A tyrosine on a loop of SphR, the bacterial alkaline phosphatase synthesis transcriptional regulatory protein, lay against two helices of a 73-residue minibinder. The structures and changes in binding described here were all predicted, not measured.

Target sequence: MPSSVGPQSPGSALAATGGAGEVVAYTGPGWVAHRDLAVNPEQRVAAIAGQELVLTRTEFDLLATLMESKRRVRSKADLTLVLRGESYVTSYFVGEADKRAIEAHMTNLRRKLGDNPANPRYIETVRGVGYRLTAEHAA

Starting binder sequence: MRVIVEYEIPEETYQRMLREASREARFYGDPGGISEEDFADNLHEQLIADTLNAIPELEEVADFRLRIRRRRQ

That tyrosine, target Y92, and its neighbor F93 were surrounded by side chains from binder helices 1 and 2 and the loop between them. Helix 2 continued past target K99, V129 and V73, and helix 3 met target R71 and R132. Each design was compared with the parent sequence, meaning the best binder up to that point.

## Design 1: N42E

The substitution N42E, in binder helix 2, ranked worse than the starting sequence. N42 had rested against target Y92 and hydrogen-bonded to K99 and the backbone of Y92 and V94. The variant could not be placed reliably, but glutamate lacks the amide's hydrogen-bond donor and probably could not maintain that network.

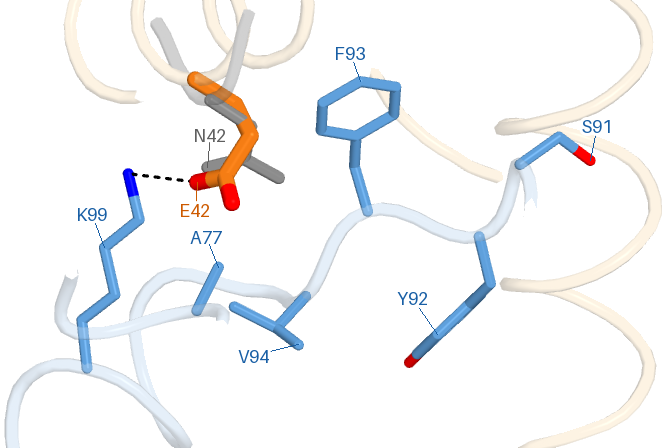
Binder N42E near target Y92, V94 and K99, with the old side chain in gray, the new one in orange and target residues in blue. These views use one predicted model apiece and draw its polar contacts as dashes; a bond that most other predictions lack is treated as absent in the text.

## Design 2: N53F

Farther along helix 2, N53F gave a large predicted loss. The asparagine had lain against target R72 and V73, with a hydrogen bond to the V73 backbone. The phenylalanine's position was uncertain, though its ring could not have supplied that bond.

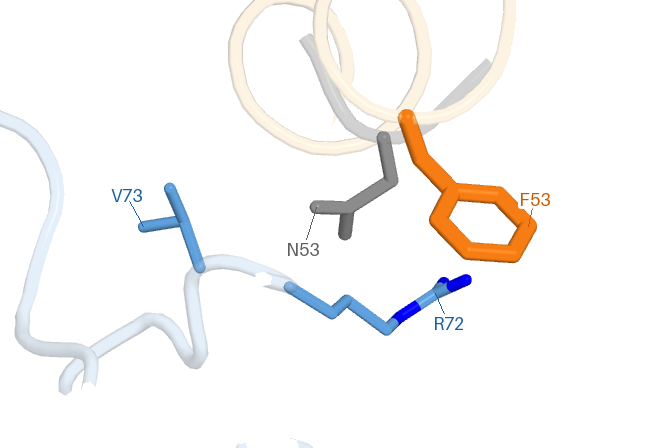
Binder N53F beside target R72 and V73.

## Design 3: A49M

A49M, also in helix 2, was expected to hurt binding severely. The alanine's methyl group had sat against target V73. No dependable model of the variant complex emerged; a long methionine may simply not fit where the helix runs so close to the target.

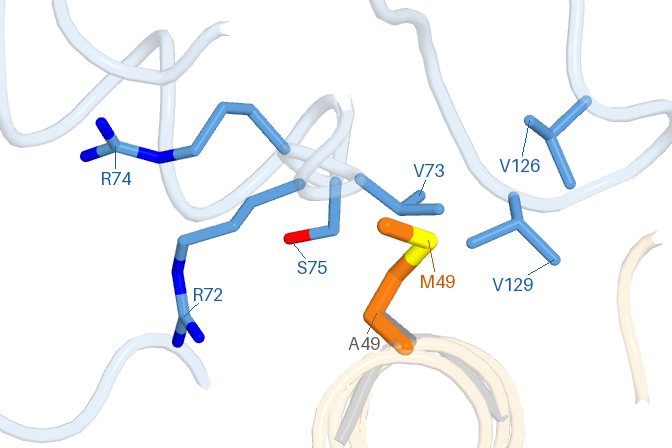
Binder A49M laid onto the earlier design's pose, near target V73, S75 and V129.

## Design 4: E45W

With E45W in helix 2, the design ranked worse. Binder E45 had formed a salt bridge with target K99, which a neutral tryptophan cannot replace. That is a plausible cause, although the new side chain's contacts remained unresolved.

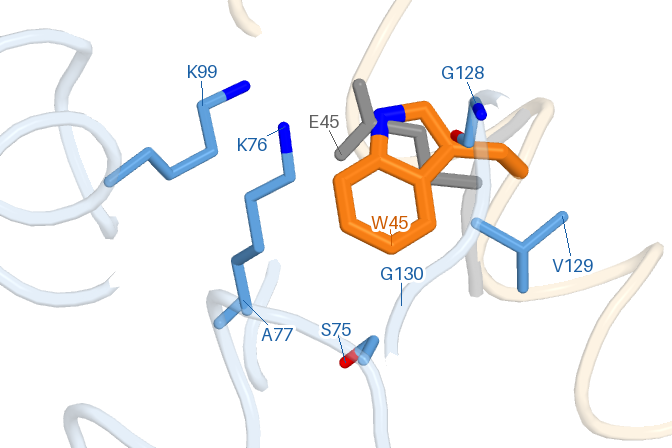
Binder E45W with target K99, G128 and V129.

## Design 5: L43V and I48V

Two helix 2 substitutions, L43V and I48V, together produced a predicted gain and entered the parent sequence. Binder position 43 touched target Y92 both before and after, and position 48 likewise stayed on V129. The smaller hydrophobic side chains may have let the helix settle more comfortably, but the unchanged contacts do not explain the gain, and neither valine can be credited alone.

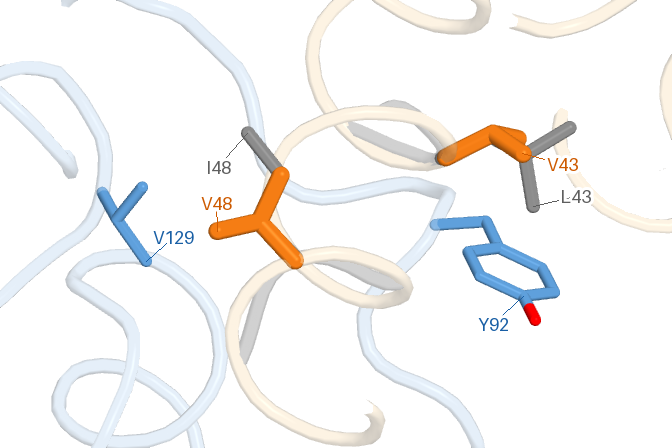
Binder L43V and I48V with target Y92 and V129.

## Design 6: E59D

E59D, in helix 3, was expected to help and was carried forward. Like the glutamate before it, binder D59 formed salt bridges with target R71 and R132. Aspartate offers the same charge on a shorter, less flexible side chain, which perhaps suited the spacing of these arginines.

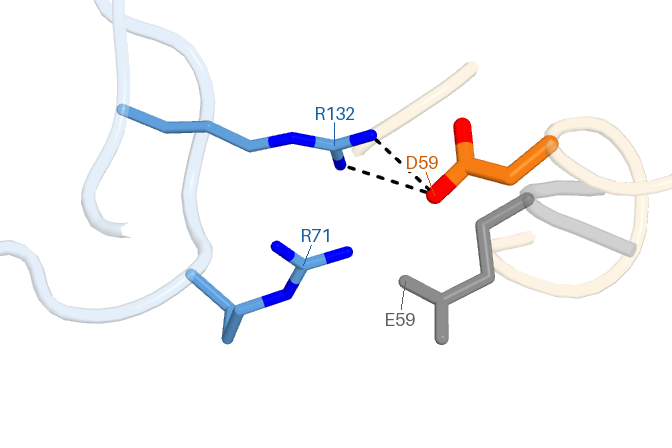
Binder E59D with target R71 and R132.

## Design 7: A49L

The helix 2 substitution A49L ranked far worse than the parent sequence. Alanine had fitted against target V73, whereas the leucine variant had no trustworthy placement. Since methionine and leucine are both hydrophobic and fared alike, their size was the likely problem.

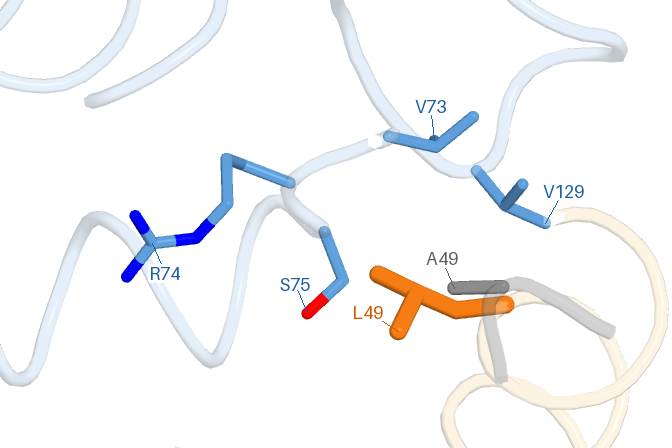
Binder A49L near target V73, S75 and V129.

## Design 8: Y28R

In helix 1, Y28R ranked better and became part of the parent sequence. The tyrosine had hydrogen-bonded to target E86 and leaned on E86, Y88 and F93. Arginine kept the F93 contact and made a salt bridge with E86. This charge pairing apparently outweighed both the lost packing and the nearby positive charge of target R84.

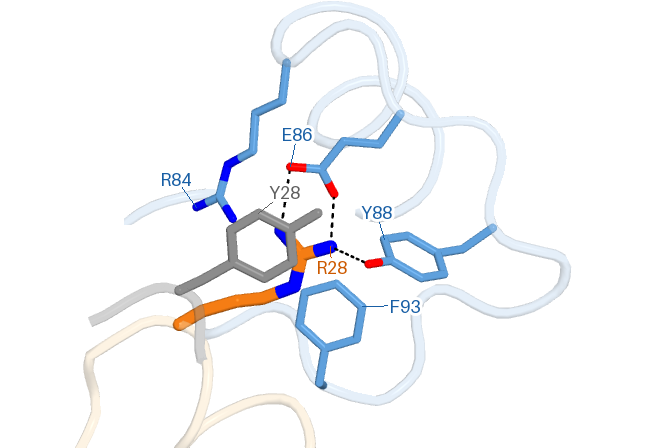
Binder Y28R among target R84, E86, Y88 and F93.

## Design 9: E45L

E45L brought a large predicted loss. In the parent sequence, this helix 2 glutamate paired with target K99 and also lay against G128 and V129. Leucine retained only the V129 contact. As with tryptophan, the result suggested that hydrophobic bulk could not stand in for a polar partner to the lysine.

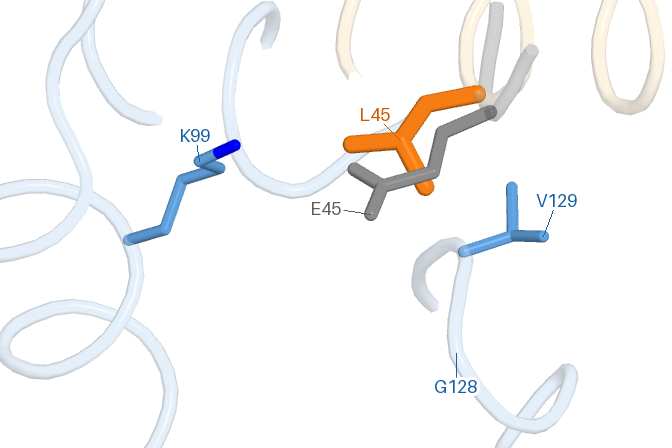
Binder E45L beside target K99, G128 and V129.

## Design 10: A25H

The design carrying A25H in helix 1 ranked far worse. Alanine had only grazed target F93, while histidine pressed against it and hydrogen-bonded to its backbone. Elsewhere, binder Q46 gained a hydrogen bond to target S91, but binder A21 lost contact with Y92. The ring may have shifted helix 1 on the target loop, although the contacts alone do not account for so large a drop.

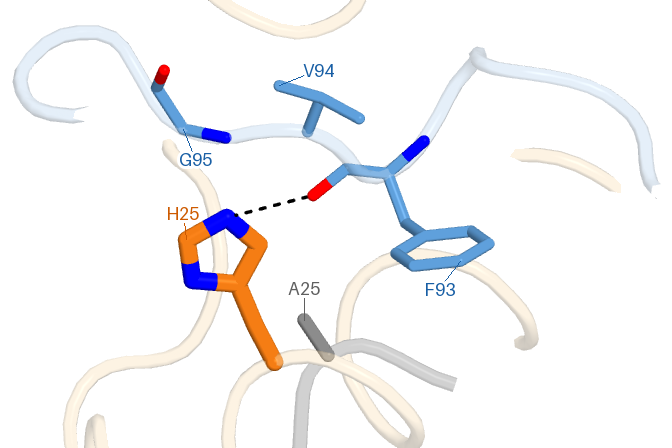
Binder A25H next to target F93, V94 and G95.

## Design 11: E45Q

E45Q, in helix 2, left the ranking essentially unchanged and was not adopted. Glutamine replaced the salt bridge to target K99 with a hydrogen bond, stayed against G128 and V129, and added a hydrogen bond to the G128 backbone. Set beside tryptophan and leucine, this implied that a polar group with glutamate's reach mattered more than the charge itself.

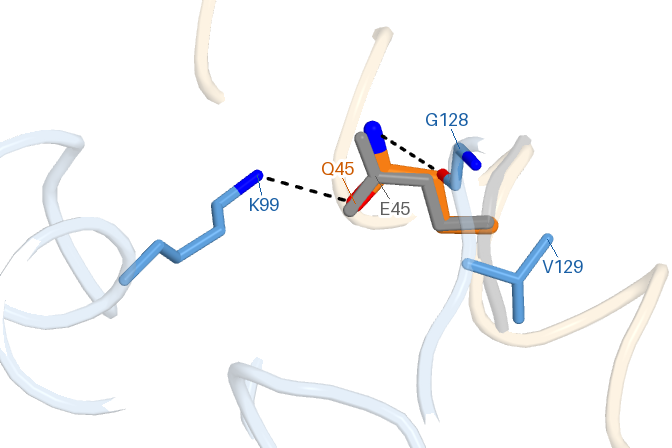
Binder E45Q with target K99, G128 and V129.

## Design 12: N53H

N53H was expected to hurt binding greatly. Histidine at this helix 2 position still touched target R72, but lost both the packing against V73 and the hydrogen bond to its backbone. Together with the phenylalanine result, this pointed to a need for a compact amide that can approach the target strand.

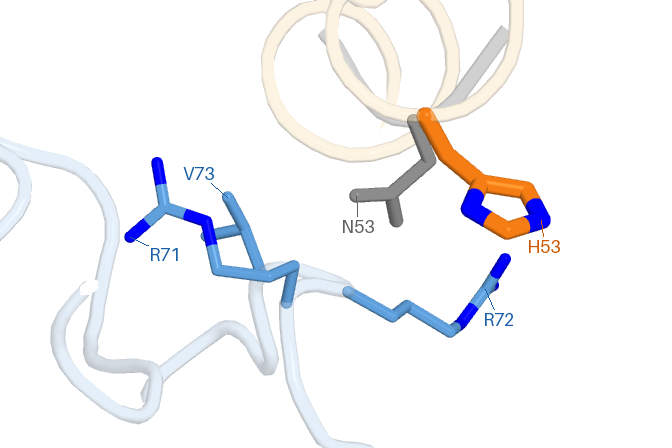
Binder N53H near target R71, R72 and V73.

## Design 13: V43Q and V48I

Combining V43Q and V48I in helix 2 led to a large predicted loss. Glutamine made only faint contact with target Y92, where valine had packed, and the restored isoleucine remained on V129. Binder A25 gained packing on target F93, and a backbone hydrogen bond appeared between binder D59 and target R132. A polar side chain in place of hydrophobic support for Y92 is a reasonable suspect, but the two substitutions were not tested separately.

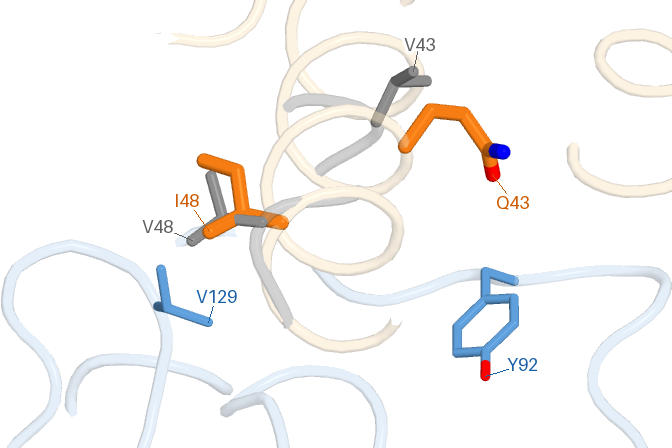
Binder V43Q and V48I with target Y92 and V129.

## Design 14: A25E

A25E, in helix 1, ranked far below the parent sequence. Where alanine had brushed target F93, glutamate put a negative charge near target D98. Binder R28 and I34 both lost their contacts with F93, although binder E20 gained one. Charge repulsion and disturbed packing around the ring probably both contributed.

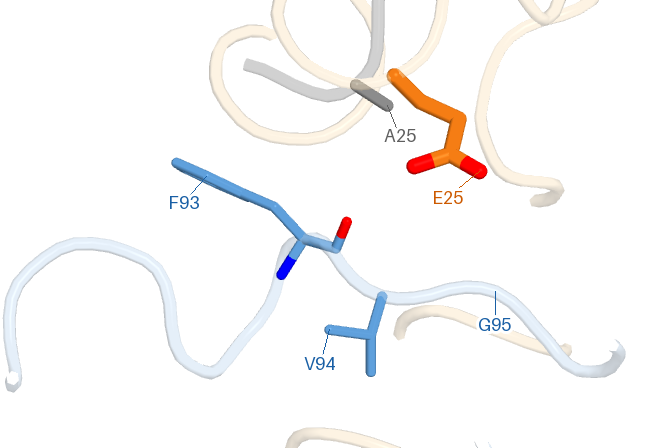
Binder A25E beside target F93, V94 and G95.

## Design 15: A21G

For A21G in helix 1, the result was a predicted loss. Alanine had touched both target Y92 and F93, whereas glycine scarcely reached F93. Binder R28 also came off F93, while binder Q46 gained a hydrogen bond to target S91. The methyl group seemed to fill useful space by the two rings, and glycine may also have loosened the helix.

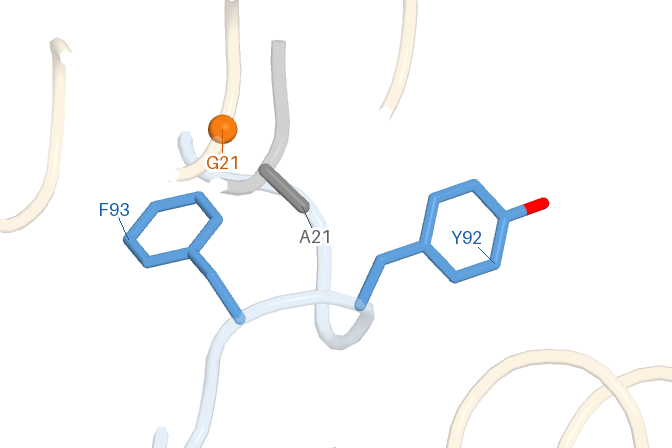
Binder A21G with target Y92 and F93.

## Design 16: A25K

A25K was expected neither to help nor to hurt, so alanine stayed at this helix 1 position. Lysine turned a glancing contact with target F93 into a fuller one, with no evident benefit. Size alone therefore seemed not to be the limit here: a flexible, positive side chain was tolerated where a rigid histidine ring and an acidic glutamate were not.

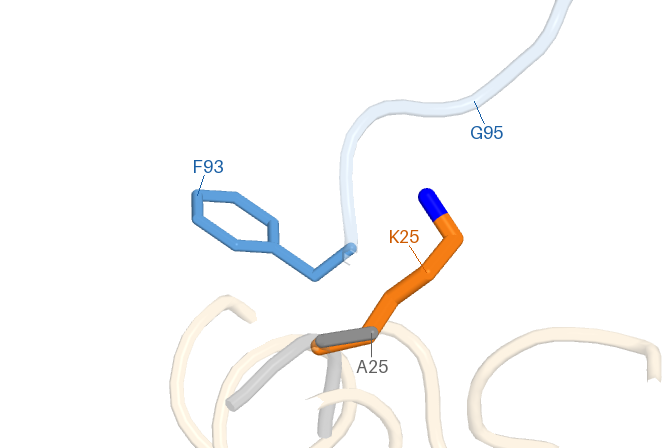
Binder A25K near target F93 and G95.

## The final sequence

Design 8 was the best overall. It carried Y28R, L43V, I48V and E59D, ranked far better than the starting binder, and had a confidently predicted interface.

Final binder sequence: MRVIVEYEIPEETYQRMLREASREARFRGDPGGISEEDFADNVHEQLVADTLNAIPELDEVADFRLRIRRRRQ

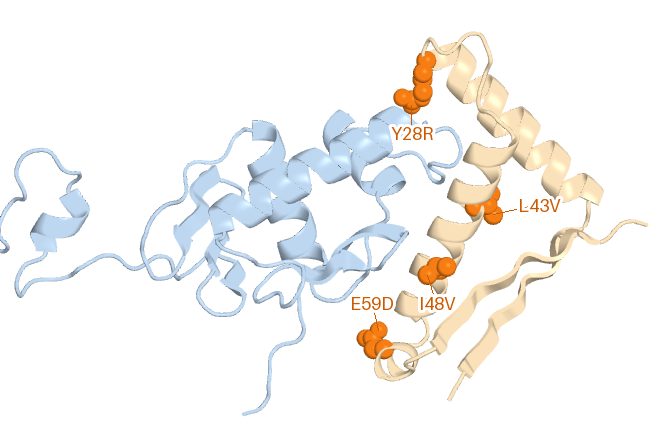
The whole final complex, with the target in pale blue, the binder in pale orange and side chains that differ from the start as orange spheres.

## What the predictions favored

The predictions favored a largely hydrophobic cradle for target Y92 and F93. In the final model, binder M17, F39, N42, V43 and Q46 met Y92, binder E24, R28 and I34 met F93, and A21 touched both. Valines at binder positions 43 and 48, the latter on target V129, were preferred as a pair. Alanine was favored over glycine at 21, and over larger hydrophobic residues at 49, opposite target V73.

Around this core, the predictions favored closely matched polar groups on the binder: asparagines at 42 and 53 to bond with the target backbone, glutamate or glutamine at 45 for target K99, arginine at 28 for target E86, and aspartate at 59 for target R71 and R132. The binder changes to avoid were added bulk at 49, aromatic rings at 53, hydrophobic replacements at 45, glutamate at 42, and histidine or glutamate at 25. Glutamine at 43 was also disfavored, at least alongside isoleucine at 48.